# A nanobody against a microsporidian J domain-containing protein

The target was a J domain-containing protein from Microsporidia.

Target sequence: MSYLNLSRNYTYSDLDQAYKQAIKKYHPIRTKTSTHLYKITSEYNYKKNQLKYNEYSVREVSVDEIERALCQCGHRYDLEMENDDIVECCWCSLKVKIVGRNRLE

Starting nanobody, numbered sequentially along the chain: QVQLQESGGGLVQAGGSLRLSCAASAALSNFIFMGWYRQAPGKERAAAAAAFSDGDTLAADSVKGRFTISRDNAKNTVYLQMNSLKPEDTAVYYCAALRIGGGAILYWGQGTQVTVSS

A model of the two together, with the target as the first chain:
Amino acid sequence: MSYLNLSRNYTYSDLDQAYKQAIKKYHPIRTKTSTHLYKITSEYNYKKNQLKYNEYSVREVSVDEIERALCQCGHRYDLEMENDDIVECCWCSLKVKIVGRNRLE
Amino acid sequence: QVQLQESGGGLVQAGGSLRLSCAASAALSNFIFMGWYRQAPGKERAAAAAAFSDGDTLAADSVKGRFTISRDNAKNTVYLQMNSLKPEDTAVYYCAALRIGGGAILYWGQGTQVTVSS
Repeated sequence: MSYLNLSRNYTYSDLDQAYKQAIKKYHPIRTKTSTHLYKITSEYNYKKNQLKYNEYSVREVSVDEIERALCQCGHRYDLEMENDDIVECCWCSLKVKIVGRNRLE
Repeated sequence: QVQLQESGGGLVQAGGSLRLSCAASAALSNFIFMGWYRQAPGKERAAAAAAFSDGDTLAADSVKGRFTISRDNAKNTVYLQMNSLKPEDTAVYYCAALRIGGGAILYWGQGTQVTVSS
């Protein structure tokens, strides 16, 4: 499913290194097809855009909707994270902010 | 835009040697890999050898031990040393490169003919 071997909180540098290793592992000399190069490059570009998106904005999702909410990539958010206000997509790590929580004054 | 220019092809007798060169219009550090593909008459283009930015290389089983790929970063050039050439090595040899951060598109040279006579 995933070509890129990445930790949860990967950087641009981690992403580039994973991309280089995947291209080498699935090079057409070994696989006799260029199909993997396309898939690896597509995953790389998608994850690179997700890192860029997280730098500029955090989409908001209400507390009442978060359990049902889907990331724009179609996967669910990881609701077991320690930071209750910010959660990540289980697949692409795109972040959303949970809103609508009440605080006692 | 990246341009790749091959040279060094020609006619050689079986058992002979040739060295192909591929000069790139950009520093070799811009590429995940550079390598050589070949297309024999009536066959699909296939990868023969590749050199990666970390210094690793790959070679197809059909050319292992006979073909050696190397890089000269100062000249932005990749070489293919072809030894113990066989008639089945007759093909057009294409330089190819995959750029870091680009799309999924390989850059290609125009090709150089290698003909191995018996």

All structures and outcomes described here are model predictions, and none was measured experimentally.

## The target's helical face

Trial 1 combined Ile32Trp in CDR1, Leu58Gln in CDR2 and Ala104Phe in CDR3. Ile32 had rested on target Tyr19, Lys20 and Ile23, Leu58 on target His27, Ile29 and Arg30, and Ala104 on target Tyr38 and Thr41. With these edits in the binder, predicted affinity fell sharply. Trp32 and Gln58 hydrogen-bonded to the target backbone but left Tyr19 and His27, respectively, while Phe104 traded target Tyr38 for Leu37. The large rings may have fitted poorly where smaller side chains had sufficed.

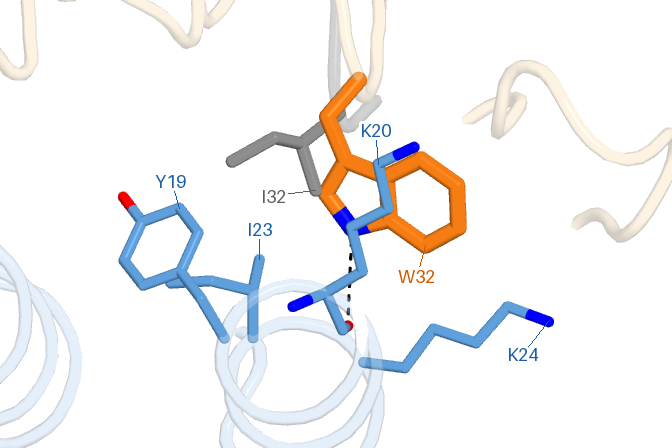
Ile32Trp near target Tyr19, Lys20, Ile23 and Lys24, with the old side chain gray, the new one orange and target residues blue. The close-ups each come from a single predicted structure, whose polar contacts are dashed; the discussion ignores those that don't recur across predictions.

Trial 2 made Asp56Thr, Leu58Tyr and Ala104Leu in the starting design. Asp56 had formed a salt bridge with target Lys24, while Leu58 lay along target His27, Ile29 and Arg30, and Ala104 against target Tyr38 and Thr41. The effect on predicted binding was strongly detrimental. Tyr58 added hydrogen bonds to target Arg30 and the Lys24 backbone, and Leu104 kept alanine's partners. Thr56 still touched the lysine but could not pair with its charge, one plausible cost.

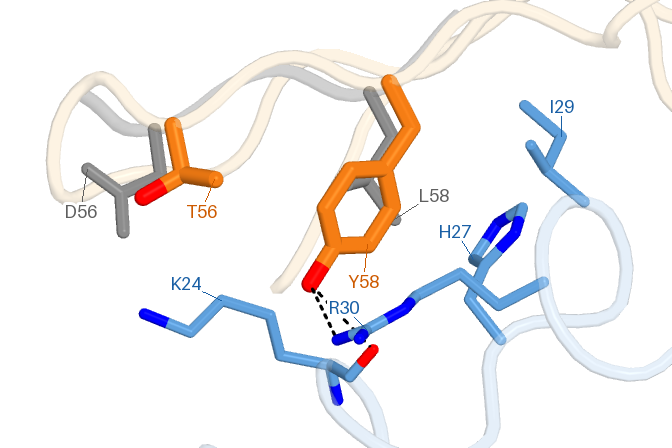
Leu58Tyr and Asp56Thr near target Lys24, His27, Ile29 and Arg30.

Trial 3 introduced Ile32Val, Phe33Tyr and Ala104Pro. Ile32 and Phe33 had shared target Ile23, with Phe33 also reaching His27, and Ala104 had met target Tyr38 and Thr41. Predicted binding was about level with the starting design, which was retained. Val32 and Tyr33 preserved their contacts, Pro104 kept only target Tyr38, and binder Ile100 gained target Tyr19. The conservative CDR1 edits apparently disturbed little.

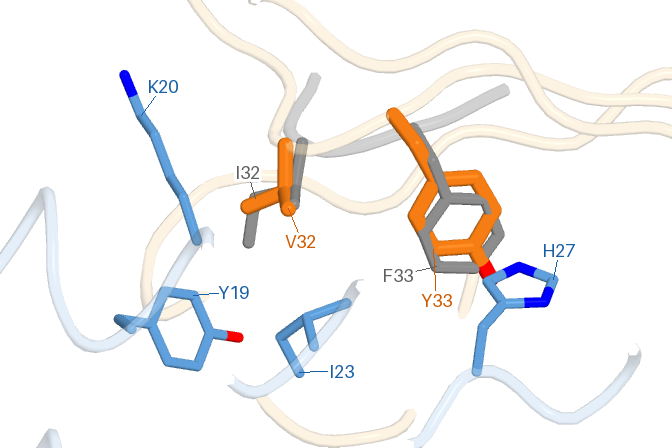
Ile32Val and Phe33Tyr near target Tyr19, Lys20, Ile23 and His27.

## CDR2 and CDR3 along the helices

Trial 4 comprised Ser53Tyr, Leu98Met, Ile100Leu and Gly102Ser. Ser53 and Ile100 had only grazed target Lys20, Leu98 had contacted target Ile23, and Gly102 had brushed target Thr41 and Asn45. Carrying these edits, the binder was predicted to gain affinity, and it became the working design. Tyr53 settled against target Lys20 and Leu100 against target Asp16 and Tyr19. Met98 stayed on Ile23, Ser102 made no stable contact, and binder Asp56 packed less against target Lys24. Turning marginal contacts into firm packing probably helped, although no edit was isolated.

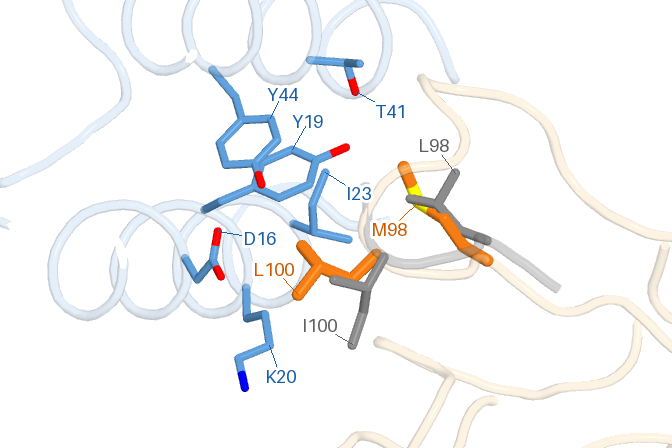
Leu98Met and Ile100Leu near target Asp16, Tyr19, Lys20, Ile23, Thr41 and Tyr44.

Trial 5 combined Ile32Trp, Phe52Trp, Ala59Val and Gly103Pro. Ile32 had occupied the target's Tyr19, Lys20 and Ile23 patch, and Phe52 had covered target Lys24 and His27. Ala59 had lightly touched target Ile29, and Gly103 target Tyr19, Thr41 and Asn45. The edits greatly reduced predicted binding. The variant could not be placed reliably on the target, so its contacts offered no explanation. Crowding by the tryptophans or a stiffened CDR3 were possible causes.

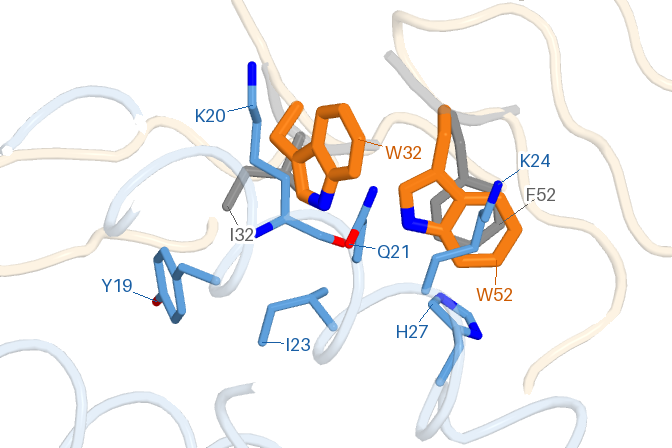
Ile32Trp and Phe52Trp, overlaid on the earlier design's pose, near target Tyr19, Lys20, Gln21, Ile23, Lys24 and His27.

Trial 6 made Phe52Ile, Asp54Met, Ala59Gly and Gly103Tyr. Phe52 had lain on target Lys24 and His27, Asp54 had paired with the lysine's charge, and Ala59 and Gly103 had been peripheral. The set was predicted to be highly detrimental relative to the working design. Again no dependable binding mode emerged. Removing both a ring and an acid from around target Lys24 may have undermined that site.

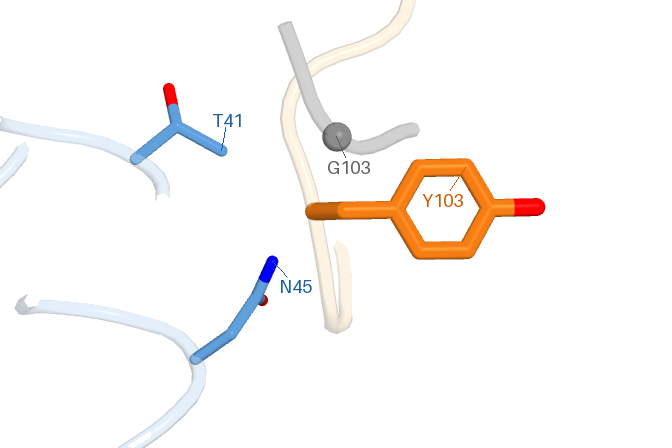
Gly103Tyr, overlaid on the earlier design's pose, near target Thr41 and Asn45.

Trial 7 paired Met34Ile with Ala104Pro. Met34 had made no consistent target contact, whereas Ala104 had touched target Tyr38 and Thr41. With this pair in the binder, predicted affinity rose, and both edits entered the working design. Ile34 remained off the interface and Pro104 contacted target Thr41. Binder Tyr53 and Asp56 gained packing on target Lys24, while Ala50 loosened from target His27. An indirect effect on loop shape was plausible, but proline had also appeared in the neutral trial 3 and could not be credited alone.

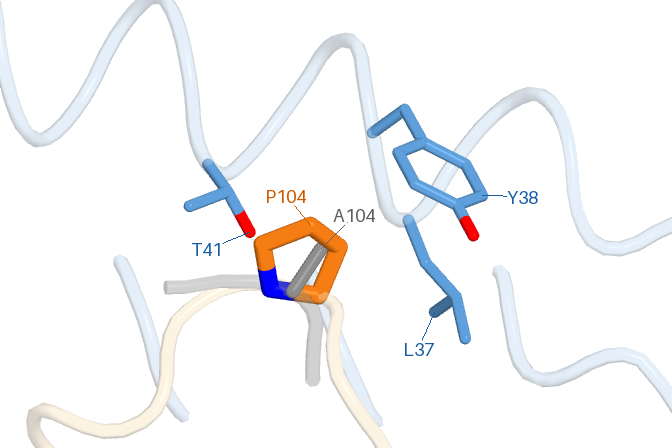
Ala104Pro near target Leu37, Tyr38 and Thr41.

## The surface from target Tyr19 to Arg30

Trial 8 introduced Ala50Gly and Tyr53Val. Ala50 had skimmed target His27 and Ile29, and Tyr53 had spanned target Lys20 and Lys24. The effect on predicted binding was severely unfavorable, and the complex had no reliable arrangement. Serine had been tolerated at 53 in the starting design, so loss of the ring seemed an incomplete explanation. Valine's branching or glycine's flexibility may have altered CDR2.

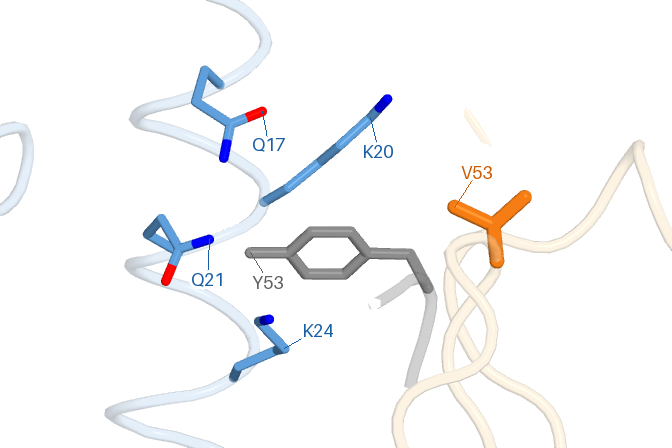
Tyr53Val near target Gln17, Lys20, Gln21 and Lys24.

Trial 9 comprised Phe33Tyr, Tyr53Ser, Leu58Glu and Met98Glu. Phe33 had contacted target Ile23 and His27, Tyr53 target Lys20 and Lys24, Leu58 target Ile29 and Arg30, and Met98 target Tyr19 and Ile23. Predicted binding showed a large loss against the working design. Glu58 formed a salt bridge with target Arg30, Glu98 hydrogen-bonded to target Tyr19, and Tyr33 kept its partners. However, Ser53 scarcely reached the target, and binder Ala47 and Asp54 lost packing on target Pro28 and Lys24, respectively. The new polar bonds probably did not repay the lost packing and the cost of stripping water from the acids.

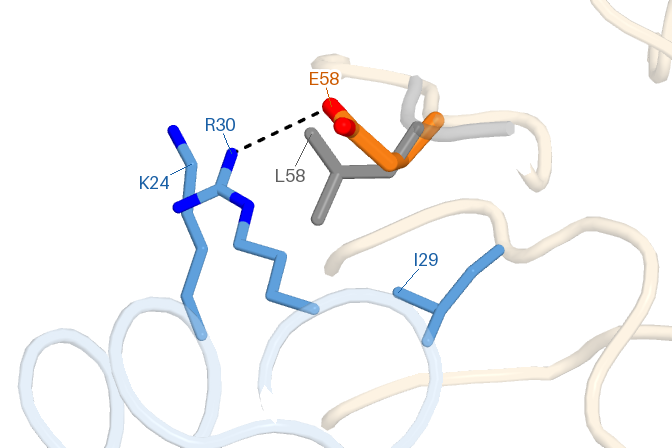
Leu58Glu near target Lys24, Ile29 and Arg30.

Trial 10 made Ile32Val, Met98Asn and Ser102Gly. Ile32 and Met98 had both rested on target Tyr19 and Ile23, with Ile32 also on Lys20, and Ser102 had no lasting contact. The binder carrying these edits was expected to bind more tightly, and it became the working design. Val32 kept isoleucine's partners, Asn98 hydrogen-bonded to target Tyr19, and Gly102 stayed clear. Binder Ala50 regained target His27, while Tyr53 left target Lys24. A neutral amide may have satisfied the tyrosine hydroxyl without burying a charge, though its contribution was not separated.

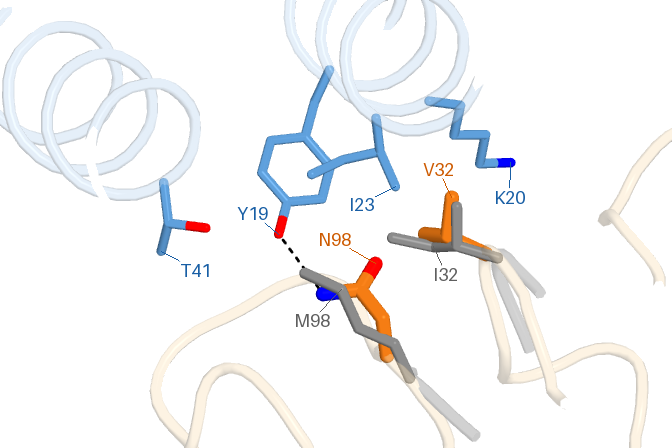
Ile32Val and Met98Asn near target Tyr19, Lys20, Ile23 and Thr41.

Trial 11 paired Asp54Ala with Leu100Gln. Asp54 had formed a salt bridge with target Lys24, and Leu100 had nestled among target Asp16, Tyr19 and Tyr44. The edits reduced predicted binding. Gln100 retained those neighbors and added a hydrogen bond to Asp16, but Ala54 disengaged. The missing salt bridge, or a polar group between the target tyrosines, probably outweighed the new bond.

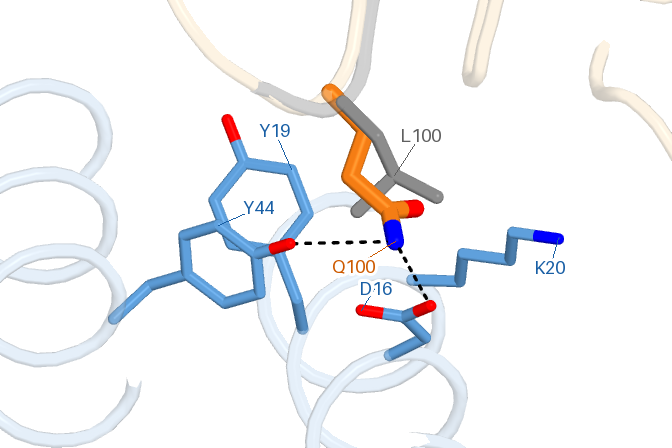
Leu100Gln near target Asp16, Tyr19, Lys20 and Tyr44.

Trial 12 combined Phe52Trp, Asp56Asn, Leu58Met and Ala59Val, all in CDR2. Phe52 had covered target Lys24 and His27, Asp56 had paired with Lys24, Leu58 had met target Ile29 and Arg30, and Ala59 had grazed Ile29. The set was predicted to be detrimental. Trp52 extended to target Ile23, and Met58 and Val59 kept the same neighbors. Asn56 lost the salt bridge, while binder Asp54 and Ala50 lost packing on target Lys24 and His27, respectively. As in trials 2 and 11, neutralizing an aspartate accompanied a loss, suggesting that the charge mattered.

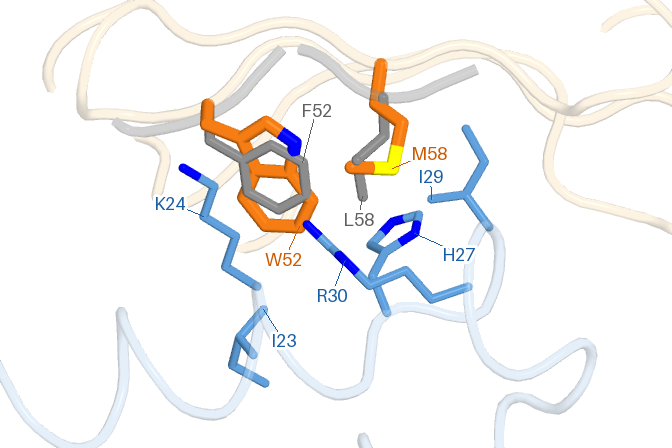
Phe52Trp and Leu58Met near target Ile23, Lys24, His27, Ile29 and Arg30.

## The regions around target His27 and Tyr38

Trial 13 introduced Ala50Arg, Asn98Glu, Gly101Asp and Ile105Thr. Ala50 had touched target His27, Asn98 had bonded to target Tyr19, Gly101 had brushed target Tyr44 and Asn45, and Ile105 had lain on target Tyr38 and Thr41. With these edits in place, predicted affinity dropped steeply. Arg50 hydrogen-bonded to His27, Glu98 kept the bond to Tyr19, and binder Asp61 gained a salt bridge with target Lys32. Asp101 and Thr105 made no stable contact, however, and binder Phe33 and Ala47 left target His27 and Pro28. Charged groups appeared to be poor compensation for nonpolar packing.

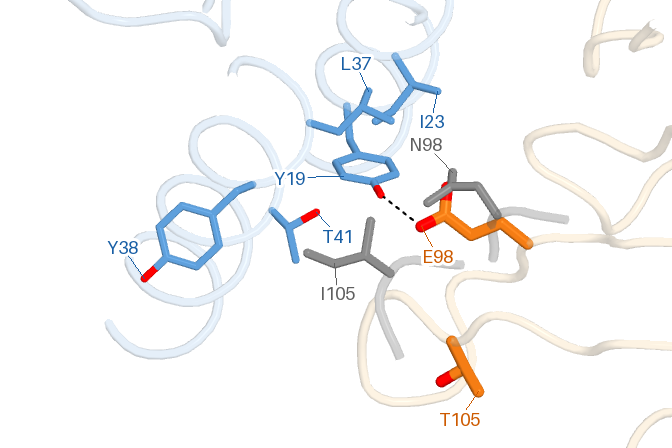
Asn98Glu and Ile105Thr near target Tyr19, Ile23, Leu37, Tyr38 and Thr41.

Trial 14 made Ala50Val, Phe52Trp, Tyr53His and Ile105Asp. Ala50 and Phe52 had shared target His27, Phe52 and Tyr53 had rested on target Lys24 and Lys20, respectively, and Ile105 on target Tyr38 and Thr41. The effect on predicted binding was unfavorable. Val50 and Trp52 reached target Ile29, His53 stayed on Lys20, and Asp105 detached. Target Tyr19 exchanged its bond with binder Asn98 for bonds to the CDR3 backbone. Loss of the hydrophobic side chain at 105 was one likely cost.

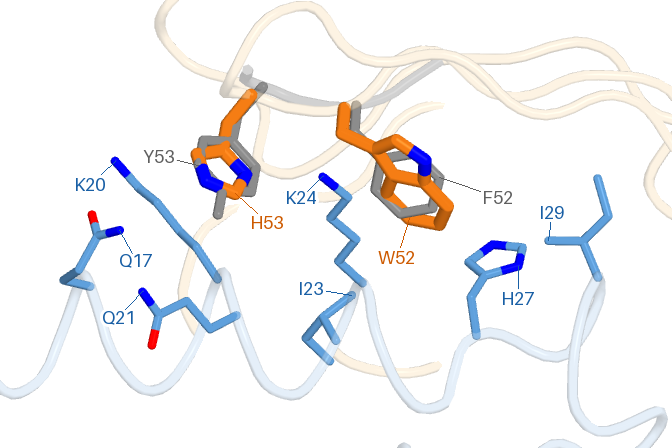
Phe52Trp and Tyr53His near target Gln17, Lys20, Gln21, Ile23, Lys24, His27 and Ile29.

Trial 15 comprised Phe33Leu, Tyr53Phe, Leu58Pro and Asn98Trp. Phe33 had bridged target Ile23 and His27, Tyr53 had met target Lys20, Leu58 target Ile29 and Arg30, and Asn98 had bonded to target Tyr19. Predicted binding fell far below the working design. Phe53 kept its contact, but Leu33 lost Ile23 and Pro58 lost Arg30, which paired with binder Asp56. Trp98 turned to target Leu37, and binder Ile105 left target Tyr38 and Thr41, suggesting that the bulky ring displaced CDR3.

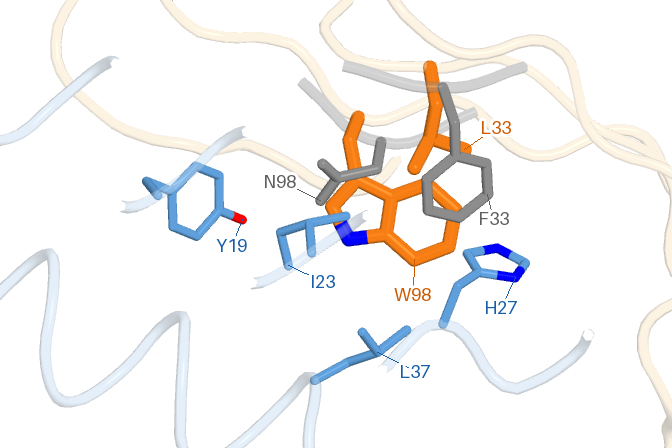
Asn98Trp and Phe33Leu near target Tyr19, Ile23, His27 and Leu37.

Trial 16 combined Phe52Lys, Ala59Leu and Ile105Glu. Phe52 had covered target Lys24 and His27, Ala59 had skirted target Ile29, and Ile105 had contacted target Tyr38 and Thr41. Carrying these edits, the binder was expected to lose much of its affinity. No credible pose was found. Charges had replaced nonpolar side chains at separate sites, and Lys52 may also have repelled target Lys24.

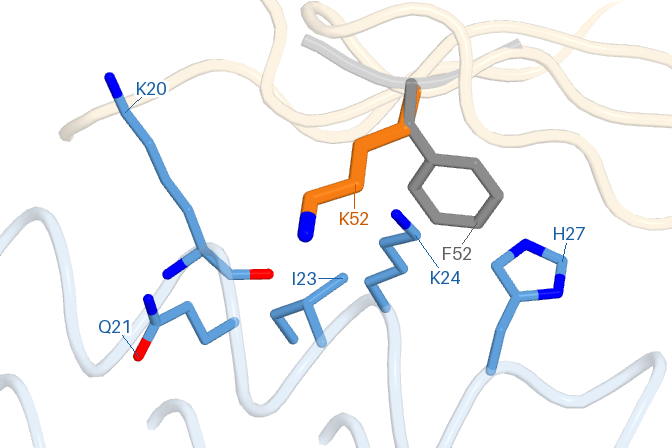
Phe52Lys, overlaid on the earlier design's pose, near target Lys20, Gln21, Ile23, Lys24 and His27.

Trial 17 introduced Tyr53Ser, Ile105Ser and Leu106Met. Tyr53 had rested on target Lys20, Ile105 on target Tyr38 and Thr41, and Leu106 on target Leu37. The edits weakened predicted binding. Ser105 still touched Tyr38 and Thr41 and added Leu37, where Met106 also remained. Ser53 barely reached Lys20, and binder Leu100 left target Tyr44. The serines probably buried less nonpolar surface than the residues they replaced.

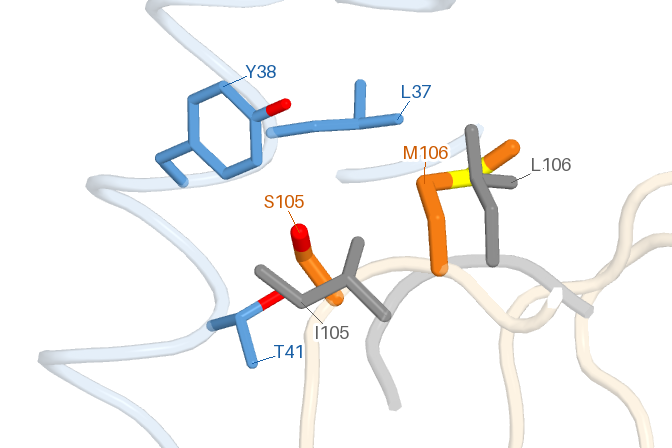
Ile105Ser and Leu106Met near target Leu37, Tyr38 and Thr41.

## The interface as a whole

The working design from trial 10 was the best overall, with a confidently modelled interface and far better predicted binding than the start. It carried Ile32Val, Met34Ile, Ser53Tyr, Leu98Asn, Ile100Leu and Ala104Pro, with position 102 returned to glycine.

Final sequence: QVQLQESGGGLVQAGGSLRLSCAASAALSNFVFIGWYRQAPGKERAAAAAAFYDGDTLAADSVKGRFTISRDNAKNTVYLQMNSLKPEDTAVYYCAANRLGGGPILYWGQGTQVTVSS

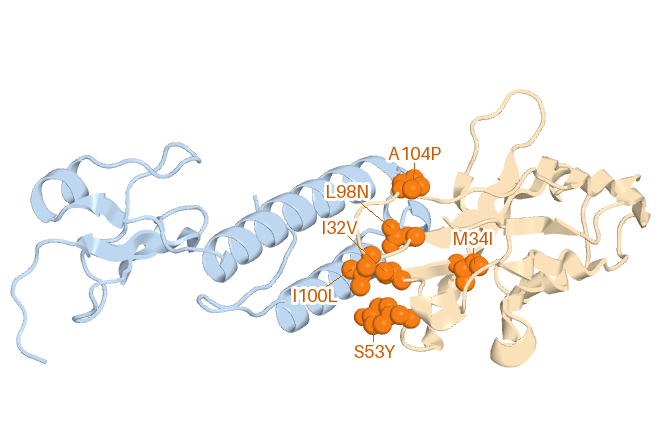
The final complex, with the target pale blue, the binder pale orange and side chains that differ from the start shown as orange spheres.

Because edits always came in groups, preferences at single positions remained inferences. Along target Tyr19 to His27, the predictions favored a compact aliphatic residue at binder position 32, phenylalanine at 33 and 52, and tyrosine at 53 against target Lys20. They favored aspartates at both 54 and 56 to pair with target Lys24, and alanines at 47 and 50 with leucine at 58 along target His27 to Arg30. In CDR3, they favored a neutral hydrogen-bonding side chain at 98 for target Tyr19, leucine at 100 among target Asp16, Tyr19 and Tyr44, and nonpolar residues at 105 and 106 against target Leu37, Tyr38 and Thr41.

The predictions disfavored tryptophan at binder positions 32, 52 or 98, large side chains at 104, glutamate at 98, polar replacements at 105, and removal of either aspartate beside target Lys24. Above all, they favored preserving close nonpolar packing over trading it for extra hydrogen bonds or salt bridges.